# Designing a minibinder for Kocuria rhizophila mycothiol acetyltransferase

The starting design is a 73-residue minibinder that lays two helices, a long loop and a strand across its target, the N-acetyltransferase domain of mycothiol acetyltransferase from Kocuria rhizophila.

Starting design: QLYAKSWDDLTPEEREKLRAALEKMIKEIAKERAENDPPFFPGSPGSGKPIVPFVVDIKNFFKNAKGLIESLQ

Target: VRIRPFEVGRDEQAWLHVNSRAFAQHPEQGRITLGDLQEREGQSWFDPRGFLLAVSEQDPDRVLGFHWTKVHPGSGDSPALGEVYAVGVDPEQQGSGLGRALTAAGINHLAQEGLCEVMLYVDADNSAAMALYESLGFERWHVDVMYRS

Here is the predicted structure of the unmutated complex.
């Protein structure tokens, strides 16, 4: 497995495919269209250097997993803050340690950008994800971020 | 300045200021996504499901993930 940045104009279909497979149990997530992806590619925060793909060494266009990072720039009163925007792994790679490797690679990218803190959001009922992130040194924060429209 | 240091290098007062600033940012990010973006990923603000923020100091992450980082080199 090799890790390389996402390339606009190259990797869209392969990413849509692995995202659909990784999130098959989350129908809205797995039904992200090309248009939805391209909207994100056009946003000011989009940086392909922080959108990492794990690819097959035998076929460098075959995506096995990804870690999409986001940087929230600082201002005079606010720190810059990194985010694990999404991590996904093809089900055939489950148990291989790829999710942990992709998480580390993305946080390494955020460190190289000069960031000191990284955040993410987790569904409150996803105890496996919470345990994983705690094992990597993430701390659960008691901040009310629950919103209903 | 304050935001260029890891938590271990900060005084208790500096940690409290940093934590308050990050909590404000985390709330504002969640509100903006819930109001302005469709939910894309599991755990996204605005999905209608309860979510929990997690934060890591990057130096602490590397202490817990040293083997993974070395394997990427």
């Amino acid at each position: 497995v090799r890790i390389r940045p996402f390339e606009v104009g190259r990797d869209e279909q392969a990413w849509l495919h692995v995202n659909s497979r990784a999130f098959a149990q989350h129908p809205e997530q797995g039904r992200i269209t090309l248009g939805d992806l391209q909207e994100r590619e056009g946003q000011s925060w989009f940086d392909p250097r922080g959108f990492l793909l794990a690819v097959s060494e035998q076929d460098p266009d075959r995506v096995l997993g990804f870690h999409w990072t986001k940087v929230h720039p600082g201002s005079g009163d606010s720190p810059a803050l990194g985010e694990v925007y999404a991590v996904g792994v093809d089900p055939e790679q489950q148990g291989s340690g790829l999710g942990r490797a992709l998480t580390a690679a993305g946080i390494n990218h955020l460190a190289q950008e000069g960031l000191c803190e990284v955040m993410l959001y987790v569904d409150a009922d996803n105890s496996a994800a919470m345990a994983l992130y705690e094992s990597l040194g993430f701390e659960r924060w008691h901040v009310d971020v629950m919103y209903r429209s | 300045q304050l935001y260029a240091k890891s938590w271990d290098d900060l005084t208790p007062e500096e940690r409290e200021k940093l934590r308050a600033a990050l909590e404000k940012m985390i709330k504002e990010i969640a509100k903006e996504r819930a109001e302005n973006d469709p939910p894309f990923f599991p755990g996204s603000p605005g999905s209608g499901k309860p979510i929990v923020p997690f934060v890591v100091d990057i130096k602490n992450f590397f202490k817990n993930a040293k083997g993974l980082i070395e394997s990427l080199q």

The binder's strand pairs with the target's backbone on both sides, along Val118 to Val122 and Glu139 to Trp141. Its first helix covers target Pro79, Tyr121 and Trp141, its long loop reaches target Tyr85, and its second helix rests near target Ala104. All structures and binding effects here are model predictions, so experiments might show something different.

## The long loop and its surroundings

Problem: Binder Pro45, in the long loop, rests on target Tyr121. Does P45A leave predicted affinity intact?

Solution: Yes, predicted affinity is intact. Ala45 touches target Glu28 instead, suggesting that the proline's contact is dispensable. The starting design remains the current lead.

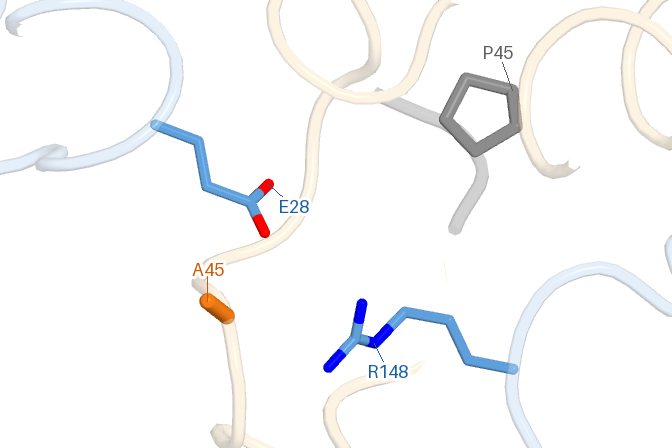
P45A near target Glu28 and Arg148, with the old binder laid onto the new pose, the old side chain gray, the new one orange and target residues blue. These views use one predicted model apiece and draw its polar contacts as dashes; the discussion ignores those that don't recur across predictions.

Problem: A variant combines E23K, P53A and F62R. Binder Glu23, in the first helix, touches target Trp141 and Val143; Pro53, in the strand, touches target Tyr121, Trp141 and Val145; and Phe62, in the second helix, touches target Asn108 and Ala111. Is predicted binding worse than the current lead's?

Solution: No, it is predicted to be slightly better, and this variant becomes the current lead. Lys23 keeps the same neighbors, Ala53 retains the Tyr121 contact and a backbone hydrogen bond to Trp141, and Arg62 only grazes Ala111. No single mutation can take the credit.

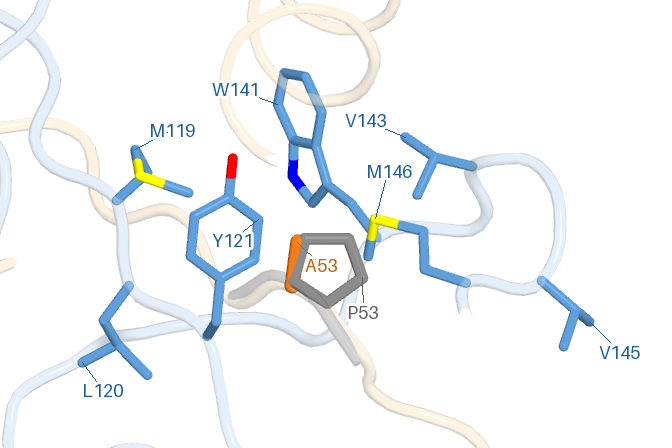
P53A among target Tyr121, Trp141 and Val145.

Problem: Binder Ala30, in the first helix, lies on target Tyr121, loop residue Phe40 meets target Ile32 and Arg40, and Arg62 grazes target Ala111. A colleague expects A30F, F40I and R62S together to weaken binding. Does the prediction agree?

Solution: Yes, predicted binding is weaker, so the variant is dropped. Phe30 adds target Val145 and Met146, Ile40 meets target Gln29, Ile32 and Asp36, and Ser62 has no lasting partner. The bulk of Phe30 may disturb nearby packing, but the three effects cannot be separated.

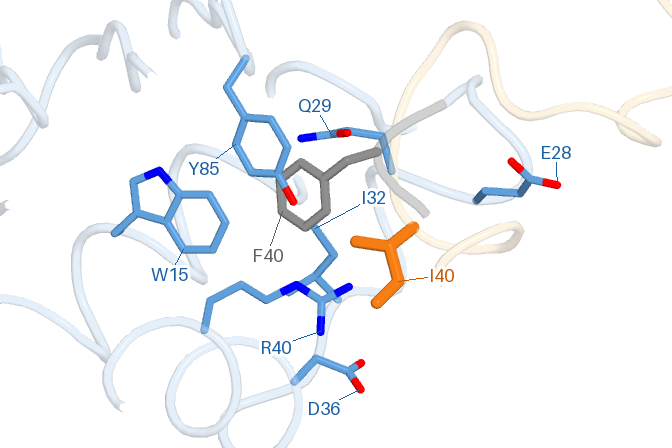
F40I beside target Gln29, Ile32, Asp36 and Arg40.

## The amino terminus, first helix and loop pocket

Problem: Binder Tyr3, near the amino terminus, only brushes target Ala80. Does Y3R leave predicted affinity unchanged?

Solution: No, predicted affinity actually increases, and Y3R joins the current lead. Arg3 lies against target Cys116 and forms a salt bridge with Glu117. That acidic target residue also sits near binder Asp57, so a positive charge probably suits this spot.

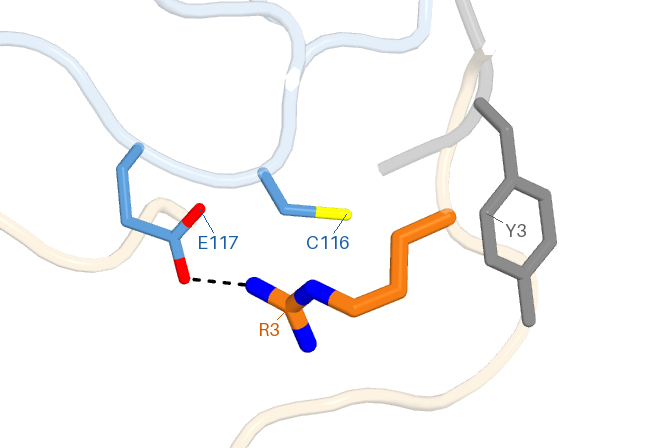
Y3R beside target Cys116 and Glu117.

Problem: Binder Lys27, in the first helix, has glancing contact with target Val143, Asp144, Val145 and Tyr147. Is the K27H variant predicted to bind worse than the current lead?

Solution: No, the two are predicted to be comparable, and Lys27 stays. His27 makes no persistent contact, so this position seems to contribute little.

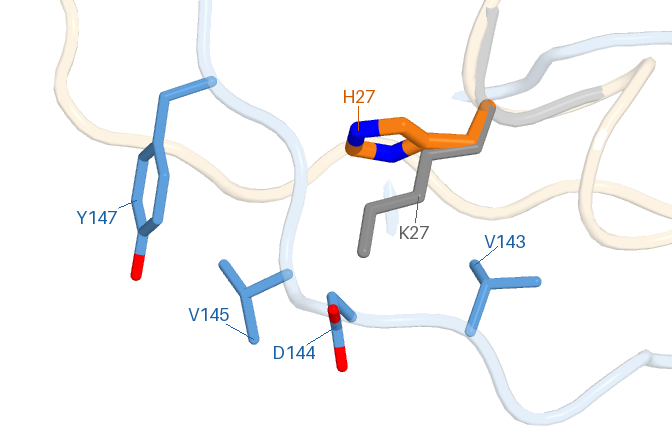
K27H near target Val143, Asp144, Val145 and Tyr147.

Problem: Binder Phe41 starts out in a target pocket around Trp68 and Tyr85, but has no stable contact in the current lead's model. Is a colleague right to expect poorer binding from F41H?

Solution: No, modelled binding is comparable, and Phe41 stays. His41 nestles against target Phe23, Gln29, Tyr85 and Ala86, with hydrogen bonds to Gln29 and the Tyr85 backbone. These may merely repay the cost of taking a polar ring out of water.

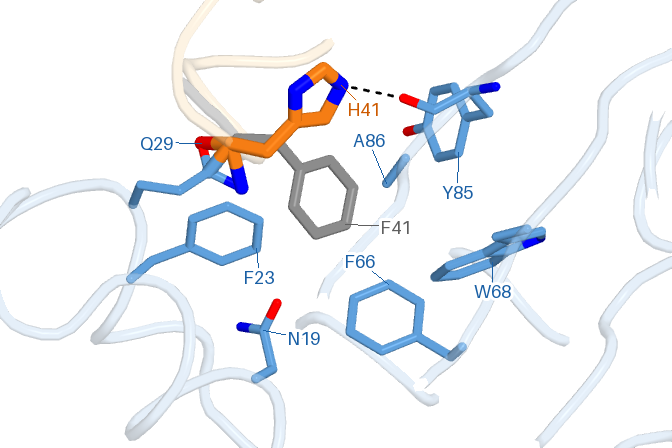
F41H among target Phe23, Gln29, Tyr85 and Ala86.

## The patch around target Cys116

Problem: Binder Arg3 touches target Cys116 and pairs with Glu117. Does R3L leave predicted affinity intact?

Solution: No, predicted affinity drops, so Arg3 is kept. Leu3 contacts target Ala80, Gly114, Leu115 and Cys116 but cannot form the salt bridge. With both tyrosine and leucine trailing arginine, charge appears to matter more here than hydrophobic contact.

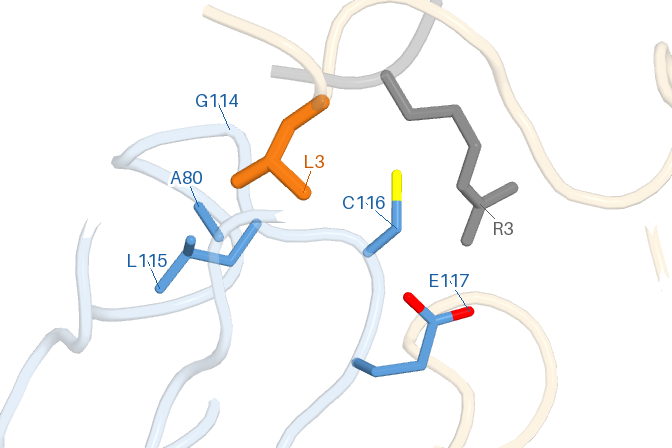
R3L near target Ala80, Leu115, Cys116 and Glu117.

Problem: Binder Ile58 begins the second helix, touching target Ala111 and Cys116 and sharing a backbone hydrogen bond with the latter. Is the I58L variant predicted to bind worse than the current lead?

Solution: Yes, it is predicted to be worse, and Ile58 stays. Leu58 keeps those contacts and adds target Leu115 and Val118, so local contacts do not explain the drop. Distant binder Phe40 loses its packing, though any connection is uncertain.

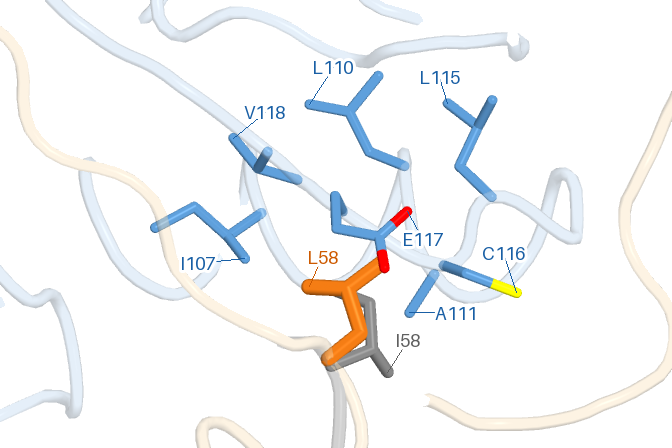
I58L among target Ala111, Leu115, Cys116 and Val118.

## The strand and its flanks

Problem: Binder Lys49, in the loop just before the strand, forms a salt bridge with target Asp125. A colleague thinks K49R will bind more poorly. Do the predictions bear this out?

Solution: No, it is predicted to bind slightly more strongly, and K49R enters the current lead. Arg49 bridges both target Asp123 and Asp125. Lysine reaches both in the starting design, so arginine's broad charged group may simply span the pair more reliably.

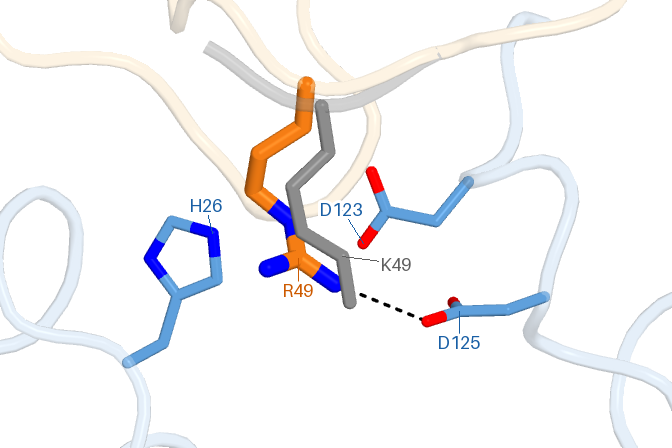
K49R with target His26, Asp123 and Asp125.

Problem: In mid-strand, binder Ala53 touches target Tyr121 and bonds through its backbone to target Trp141. Does predicted affinity survive A53F intact?

Solution: No, predicted affinity falls, and Ala53 stays. Phe53 keeps both interactions and reaches target Val143 and Val145, while binder Leu22, Lys23 and Met25 lose contacts. The ring probably crowds the place where the first helix meets the target.

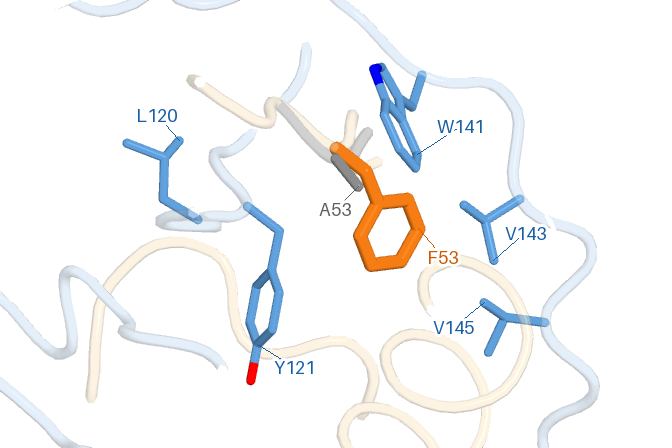
A53F among target Tyr121, Trp141, Val143 and Val145.

Problem: Binder Glu35, at the end of the first helix, has no lasting contact with the target. Is modelled binding worse for E35L than for the current lead?

Solution: No, modelled binding is comparable, and Glu35 stays. Leu35 also finds no partner, so its hydrophobic side chain presumably has nothing to bury itself against.

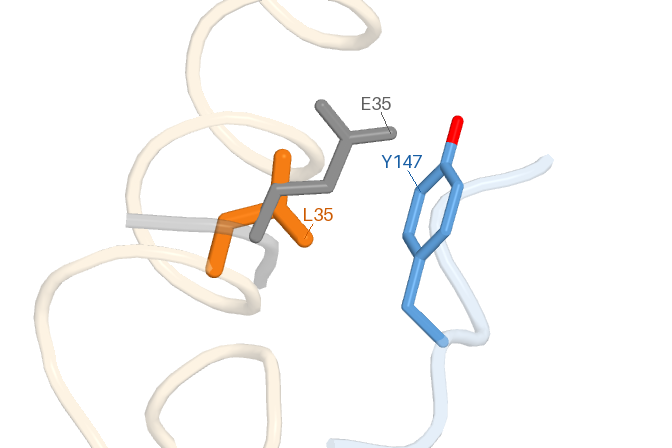
E35L near target Tyr147.

Problem: A53P restores the original proline at binder position 53, where alanine contacts target Tyr121 and the Trp141 backbone. Is a colleague right to expect weaker binding?

Solution: No, computed binding is comparable, and Ala53 stays. Pro53 keeps both interactions and also leans on Trp141. Either compact residue seems to fit, which suggests that P53A alone does not account for the earlier slight gain.

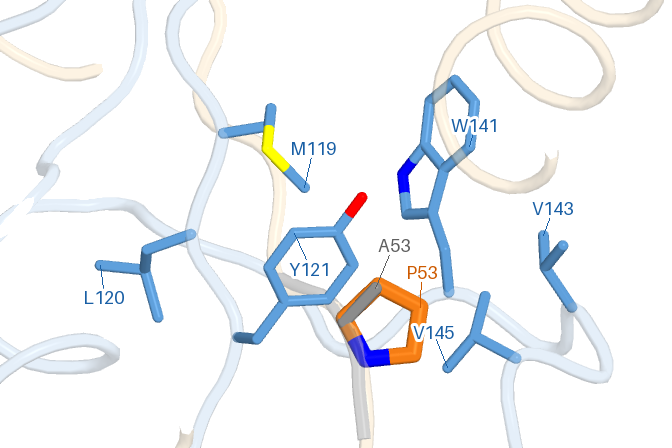
A53P among target Met119, Tyr121 and Trp141.

Problem: In the current lead, binder loop residue Phe40 only skims target Glu28 and Gln29. Does F40Y preserve predicted affinity?

Solution: Yes, predicted affinity is about the same, and Phe40 stays. Tyr40 meets target Ile32, Asp36 and Arg40 and hydrogen-bonds to Asp36. This loop's contacts shift between variants, so it may be too loosely held to profit from the bond.

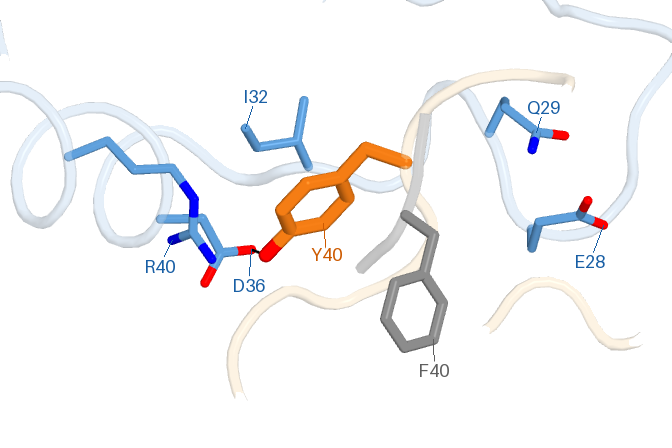
F40Y beside target Ile32, Asp36 and Arg40.

Problem: A variant combines L22R, A53Y and L68A. Binder Leu22, in the first helix, sits among target Pro79, Leu81, Glu117 and Trp141; Ala53 meets target Tyr121 and Trp141; and Leu68, in the second helix, covers target Arg100, Ala101 and Ala104. Is predicted binding worse than the current lead's?

Solution: Yes, it is predicted to be far worse, and the variant is discarded. Arg22 loses Pro79 and Leu81 and pairs with Glu117, while binder Arg3 loses that salt bridge. Tyr53 adds target His142, and Ala68 keeps only Arg100. Lost hydrophobic packing, competition for Glu117 and crowding at the strand could all contribute.

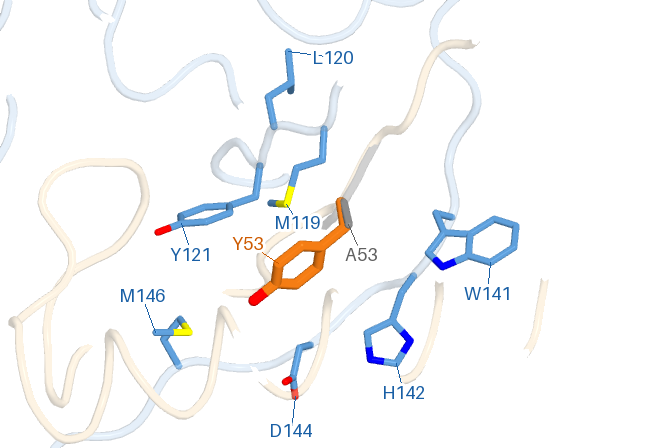
A53Y among target Tyr121, Trp141 and His142.

## The whole interface

The best design carries Y3R, E23K, K49R, P53A and F62R. It is predicted to bind far better than the starting design, and its interface is modelled with confidence.

Final design: QLRAKSWDDLTPEEREKLRAALKKMIKEIAKERAENDPPFFPGSPGSGRPIVAFVVDIKNFRKNAKGLIESLQ

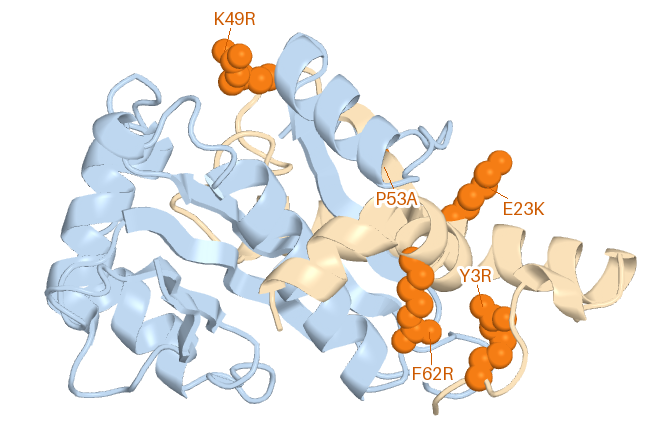
The final complex, with the target pale blue, the binder pale orange and side chains that differ from the start as orange spheres.

The predictions favor a binder whose strand, Val52 to Val56, pairs with the target's backbone and sets Phe54 against target Leu120, Met130 and Phe138. Hydrophobic binder residues flank it: Leu22, Met25, Ile26 and Ile29 in the first helix, and Ile58, Phe61, Leu68 and Leu72 in the second. Support for most of these comes from modelled contacts, without individual mutations to test them.

The predictions also favor arginine at binder position 3, facing target Glu117, and more modestly at 49, facing target Asp123 and Asp125. Binder position 53 suits compact alanine or proline, and 58 prefers isoleucine to leucine. The single mutations tried at 27, 35, 40, 41 and 45 make little difference. The modelled results argue against an aromatic ring at 53, giving up the salt bridge at 3 and, less certainly, replacing the leucines at 22 and 68.